Engineer: What is the target, and where does the minibinder sit?

Analyst: It is a DUF5615 domain-containing protein from Chloroflexota. The site spans a helix, a strand edge and nearby loops. All structures and binding outcomes here are computed predictions, not measurements.

Engineer: The target sequence is: MTGKPIKLLLDEHIWEGLTEALTQRGYDVVHIANTEQRGIDDELLLALATAEGRAVLTYNVRHFVPLVRLWYEAGREHAGVILSTQLPPGELLRQVEMLLTTLSADELKNTARWLQEFGADS

The 65-residue starting binder is: NDLRYRMVFTRGGFRFFITFPKIEDPIAERLYQEIQKALKKGDLEKAFRVLQEFLDRYFPNDFNQ

Folding the sequences together gives this model.
Amino acid sequence: MTGKPIKLLLDEHIWEGLTEALTQRGYDVVHIANTEQRGIDDELLLALATAEGRAVLTYNVRHFVPLVRLWYEAGREHAGVILSTQLPPGELLRQVEMLLTTLSADELKNTARWLQEFGADS
Amino acid sequence: NDLRYRMVFTRGGFRFFITFPKIEDPIAERLYQEIQKALKKGDLEKAFRVLQEFLDRYFPNDFNQ
Repeated sequence: MTGKPIKLLLDEHIWEGLTEALTQRGYDVVHIANTEQRGIDDELLLALATAEGRAVLTYNVRHFVPLVRLWYEAGREHAGVILSTQLPPGELLRQVEMLLTTLSADELKNTARWLQEFGADS
Repeated sequence: NDLRYRMVFTRGGFRFFITFPKIEDPIAERLYQEIQKALKKGDLEKAFRVLQEFLDRYFPNDFNQ
């Protein structure tokens, strides 16, 4: 797998400890709650993430799927959206790290992916 | 043999796709089939409308305050 590594922006509902855990493992991860942009709406979150070359990780499937559709229809590119249901912290970390090691930024760009694709089926 | 719902929306050089684990509910299966039928016809408006109904039914939690 060649290409640039994925950079993440975590939505406000994501466990904040994920940021520290992934950063300690060498990944470039930012949590929106730790920025001056705390509490922004979903379109502004996607725009901010895109401006910084970051994929968004979110539990807010209902809002992000229509948003990504609208961006696609408008010809607007984004760095990707990772959709998930809520997971326990250990499983969240494991699945996100599996995704980060499996995909390049180019492969995630302009897609919406379901995080559990990278989960163990055991 | 497909244990996931897969929805692929393509136009020009852009690809947008989403996958979900299958849901054990006949309504979910009907909505998925309606989405696939609309995509085959190129009716993206209908496909997204049915997708929204699917999301509203099976992902009802709203994390927006």

Each trial mutates the best design so far, the template. Is p.Arg11Met predicted to help or harm binding?

Analyst: Neither, really, so the template stays. On the binder's first strand, both residues lie against target Tyr72 and hydrogen-bond to it through their backbone. The pose shifts, trading some packing elsewhere.

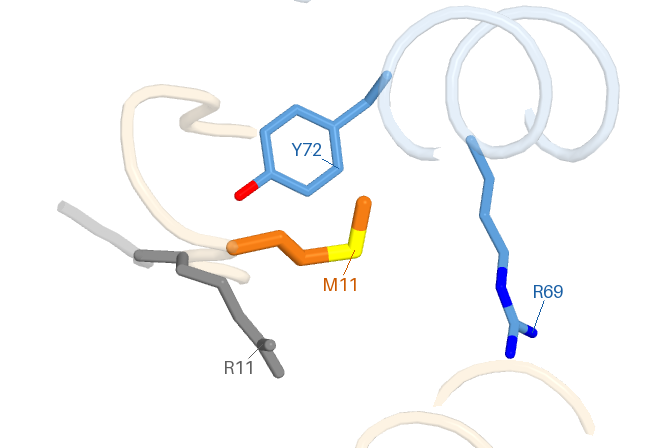
p.Arg11Met near target Arg69 and Tyr72, with the old binder overlaid on the new pose (old side chain gray, new orange, target blue). Only one of the repeated predictions is pictured each time, with dashes for its possible hydrogen bonds; the text goes by what most predictions agree on, which may be fewer bonds.

Engineer: Is p.Ile18Arg a predicted improvement?

Analyst: No, a regression. Ile18, on the binder's second strand, nestles against target Val65, Leu83 and Ala112. The arginine variant cannot be placed reliably, plausibly because burying a charge in that hydrophobic patch is costly.

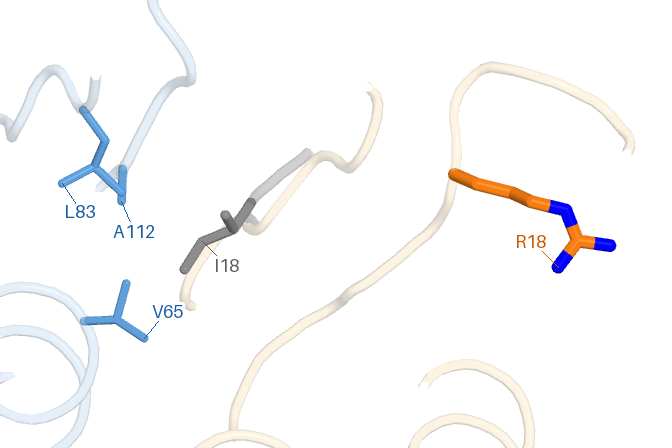
p.Ile18Arg overlaid on the earlier pose, with target Val65, Leu83 and Ala112.

Engineer: Is predicted binding lower or higher after p.Phe20Leu?

Analyst: Higher, and this becomes the template. The second-strand phenylalanine rests on target Val61 and Trp114, while leucine only grazes those and Leu83. Hydrogen bonds appear elsewhere, to target Tyr72 and Asn60, so the smaller residue may let the binder settle better.

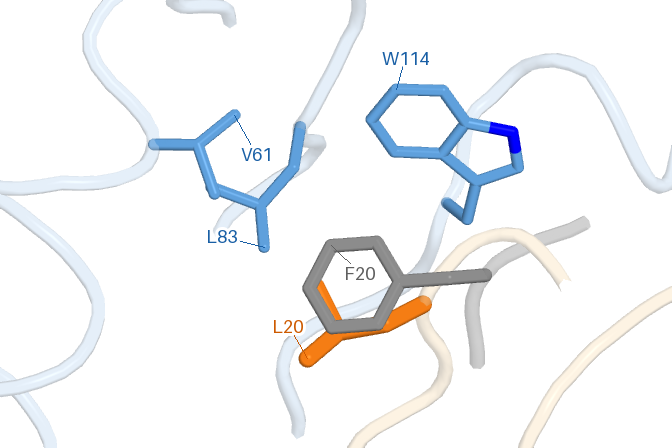
p.Phe20Leu with target Val61, Leu83 and Trp114.

Engineer: Should we expect p.Ile18Trp to help or harm binding?

Analyst: Harm. Tryptophan adds target Val68 and Leu83 to isoleucine's partners, but binder Arg11 loses its hydrogen bond to the backbone of target Tyr72. The bulk may disturb the wider fit.

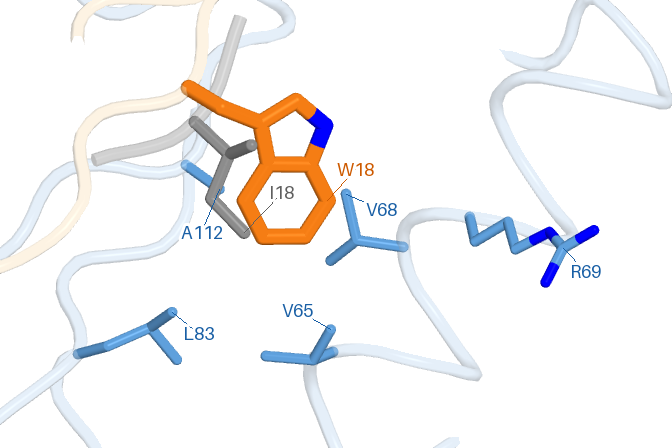
p.Ile18Trp with target Val65, Val68, Leu83 and Ala112.

Engineer: Does p.Ile18Phe improve modelled binding?

Analyst: No, it worsens it. The ring reaches the same patch, but binder Thr19 loses its backbone pairing with target Ala112. Position 18 seems to need compactness as well as hydrophobicity.

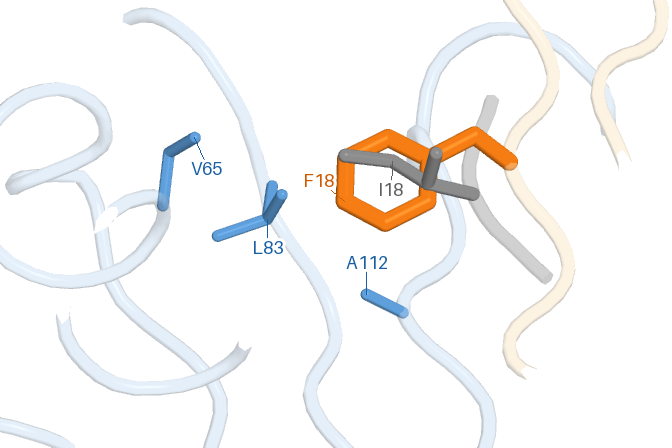
p.Ile18Phe with target Val65, Leu83 and Ala112.

Engineer: Is computed binding lower or higher with p.Arg15Leu?

Analyst: Essentially the same, so Arg15 stays. Either side chain at this second-strand position only brushes target Tyr72 and Asn110, which may be why its chemistry matters little.

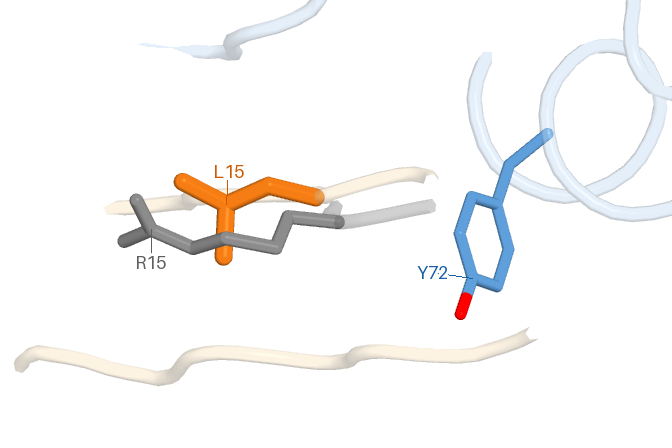
p.Arg15Leu with target Tyr72.

Engineer: Tell me plainly whether p.Arg11Tyr helps or harms predicted binding.

Analyst: It harms. In this template, arginine hydrogen-bonds to the backbone of target Tyr72 and Glu73. Tyrosine touches both and keeps its own backbone bond, but lacks those side-chain bonds. That may be the cost, since the neutral methionine swap comes from a template without them.

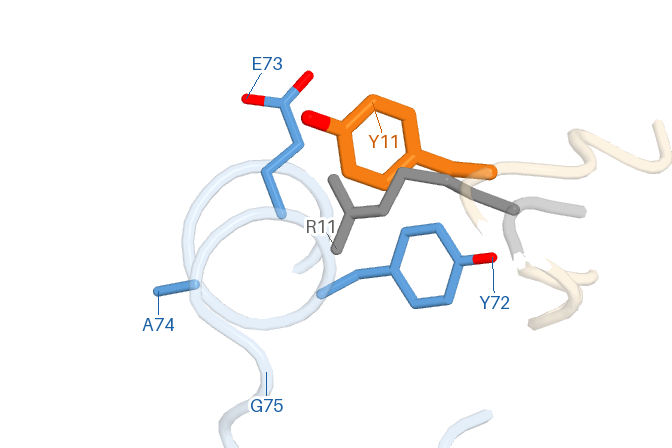
p.Arg11Tyr with target Tyr72, Glu73, Ala74 and Gly75.

Engineer: Does p.Phe48Ile represent a predicted improvement?

Analyst: No, a regression. From the binder's second helix, phenylalanine covers target Arg69 and Tyr72. Isoleucine retains only Arg69, suggesting the ring's reach matters.

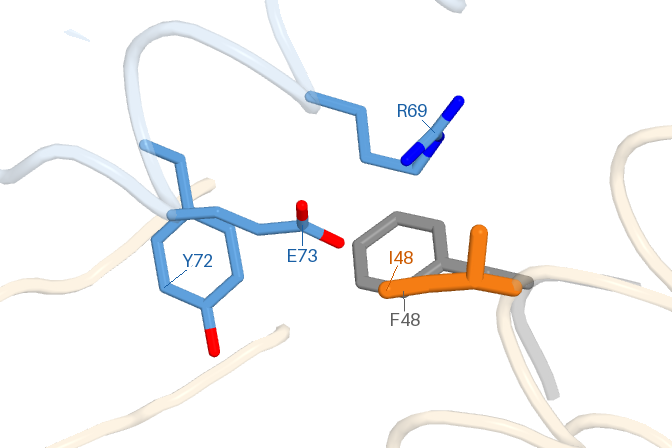
p.Phe48Ile with target Arg69, Tyr72 and Glu73.

Engineer: Does p.Phe14Lys lower or raise expected binding?

Analyst: It raises it, and joins the template. At this second-strand position, ring packing against target Tyr72 gives way to a backbone hydrogen bond, and binder Phe9 gains one to Tyr72 too. The benefit may come from backbone positioning, since lysine forms no salt bridge here.

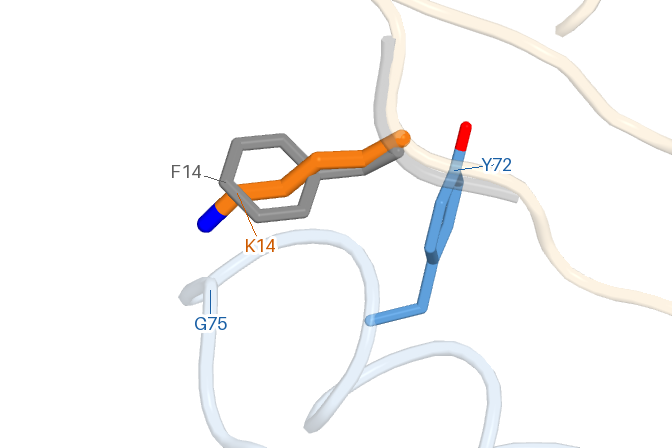
p.Phe14Lys with target Tyr72 and Gly75.

Engineer: Does p.Phe17Glu help or harm in the predictions?

Analyst: Neither, so Phe17 remains. Packing against target Thr111 and Arg113 disappears, but this second-strand residue still pairs with the backbone of target Ala112, which probably matters more.

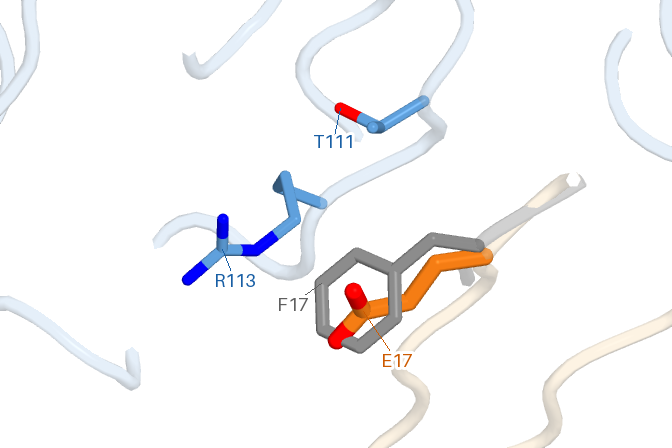
p.Phe17Glu with target Thr111 and Arg113.

Engineer: Is p.Arg4Val an improvement in computed binding?

Analyst: Yes, a large one, and it is carried forward. The first-strand arginine forms a salt bridge with target Glu117 but sits near the target's positive Arg113. Valine lies against target Trp114 and Glu117, while binder Arg6 takes over the bridge. Likely, repulsion is relieved without sacrificing attraction.

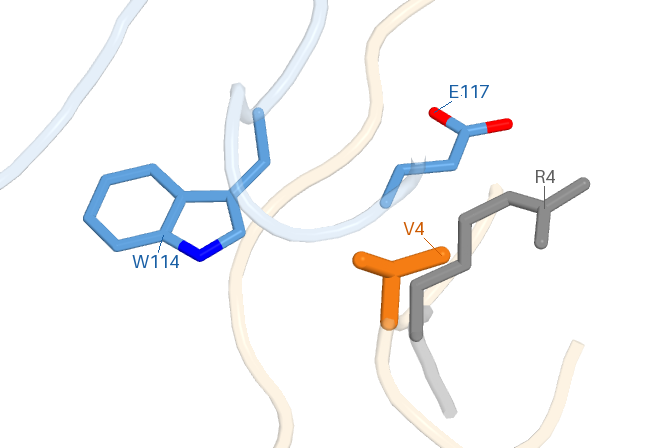
p.Arg4Val with target Trp114 and Glu117.

Engineer: On this new template, is predicted binding lower or higher after p.Phe17Glu?

Analyst: Essentially the same, so it is not kept. Glutamate retains target Thr111 and the Ala112 pairing, losing contact with Arg113. Binder Glu45 also loses both a salt bridge to target Arg69 and an unfavorable approach to target Glu73.

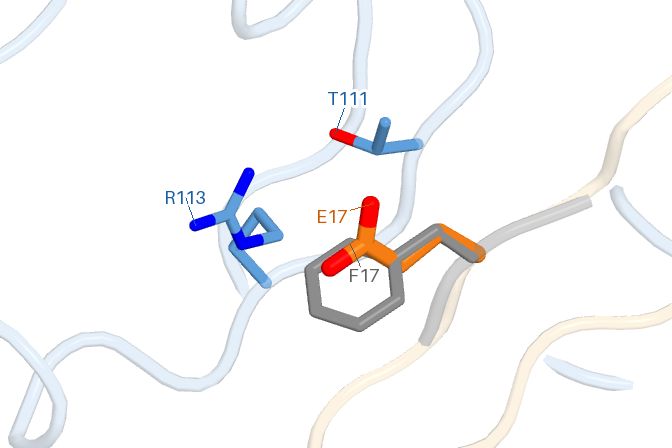
p.Phe17Glu on the Val4 template, with target Thr111 and Arg113.

Engineer: Does p.Asp62Glu help or harm modelled binding?

Analyst: Neither, and the template stands. In the binder's tail loop, aspartate touches target His63. The longer glutamate instead meets target Asn60, Val61 and Arg62, hydrogen-bonding to the last two backbones. The contacts don't explain why this brings no gain.

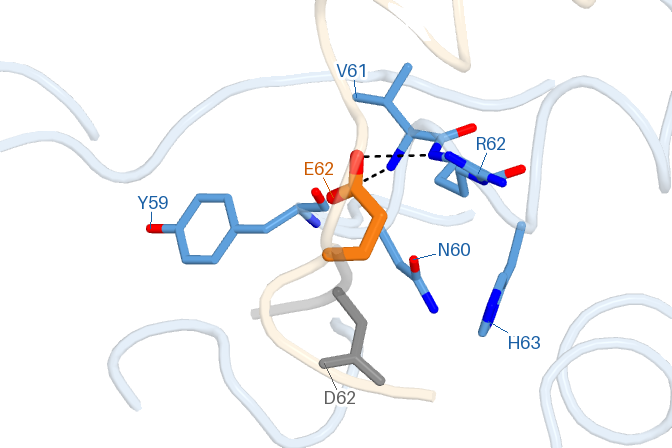
p.Asp62Glu with target Asn60, Val61, Arg62 and His63.

Engineer: Is p.Phe63Leu expected to improve binding?

Analyst: No, it is neither better nor worse, so Phe63 stays. Leucine gives up target Tyr59 and merely skims target His13, suggesting this tail contact contributes little.

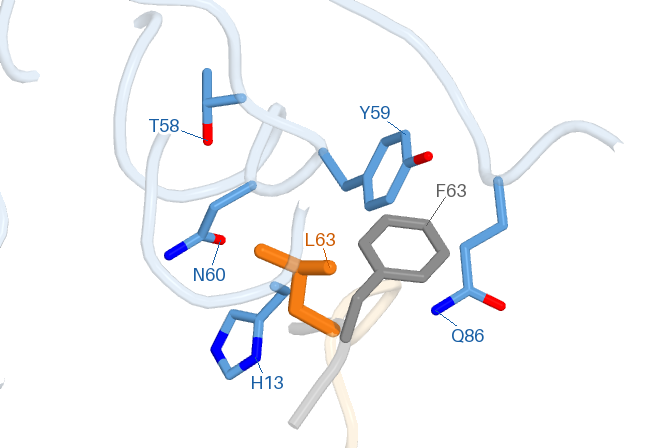
p.Phe63Leu with target His13, Tyr59, Asn60 and Gln86.

Engineer: Is computed binding lower or higher after p.Leu20Phe?

Analyst: Lower. Leucine lightly touches target Val61, Val65, Leu83 and Trp114, while the restored ring grazes only Trp114. Binder Lys14 gains a salt bridge to target Glu77, but binder residues 9, 11 and 14 lose their backbone bonds to target Tyr72. Again, size here seems to affect seating elsewhere.

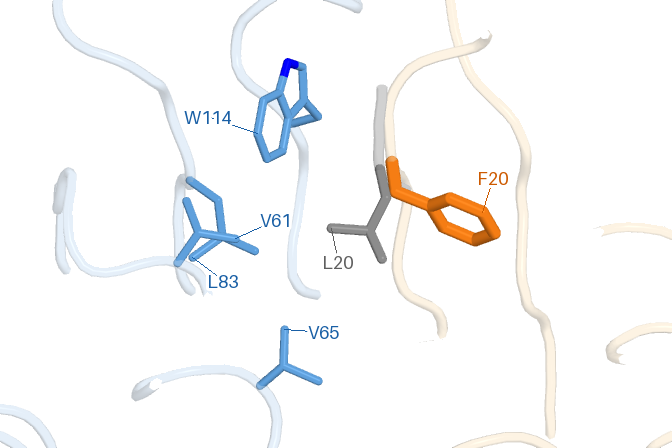
p.Leu20Phe with target Val61, Val65, Leu83 and Trp114.

Engineer: Tell me whether p.Phe59Leu helps or harms predicted binding.

Analyst: It harms. This loop phenylalanine spans target Val61 and Trp114, whereas leucine reaches only Trp114, and binder Leu55 loses touch with target Pro66. The ring probably fills that space better.

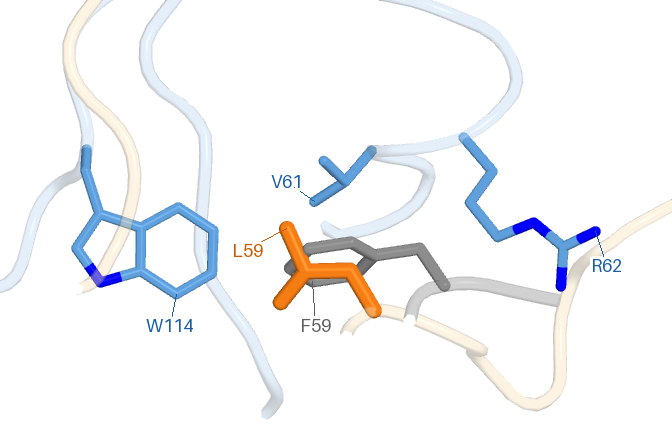
p.Phe59Leu with target Val61, Arg62 and Trp114.

Engineer: Which design is best overall?

Analyst: The one carrying p.Arg4Val + p.Phe14Lys + p.Phe20Leu, predicted to bind far better than the start, with a confidently modelled interface. Its sequence is: NDLVYRMVFTRGGKRFFITLPKIEDPIAERLYQEIQKALKKGDLEKAFRVLQEFLDRYFPNDFNQ

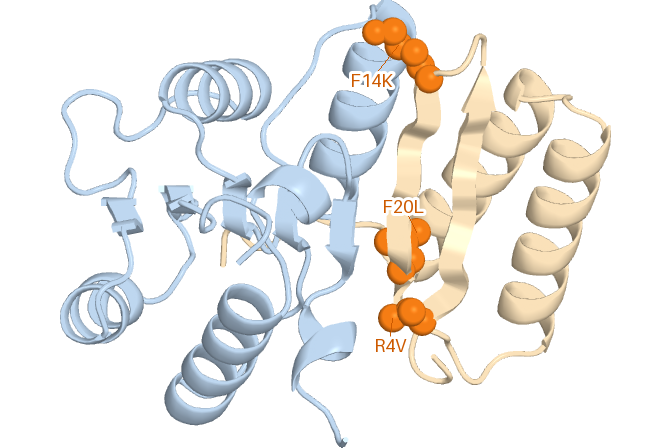
The final complex, target pale blue and binder pale orange, with side chains that differ from the start as orange spheres.

Engineer: What does this target want from a binder?

Analyst: The predictions favor a strand that pairs with target Ala112 and Trp114 through binder positions 17 and 19, plus backbone bonds from positions 9, 11 and 14 to target Tyr72. There, lysine outdoes phenylalanine at 14, and arginine outdoes tyrosine at 11.

Hydrophobic size should match the location. The binder does best with compact aliphatic residues at Val4, Ile18 and Leu20, and with aromatic rings at Phe48 and Phe59, which span neighboring target side chains. Binder Leu51 and Leu55 cover target Val65, and binder Arg6 and Asp56 pair with target Glu117 and Arg62 respectively, though no trial varies those positions. The swaps tried at binder positions 15, 17, 62 and 63 make little difference.

On the binder, the predictions argue against arginine at 18, aromatic bulk at 18 or 20, shrinking the rings at 48 or 59, and a positive charge at 4 beside target Arg113.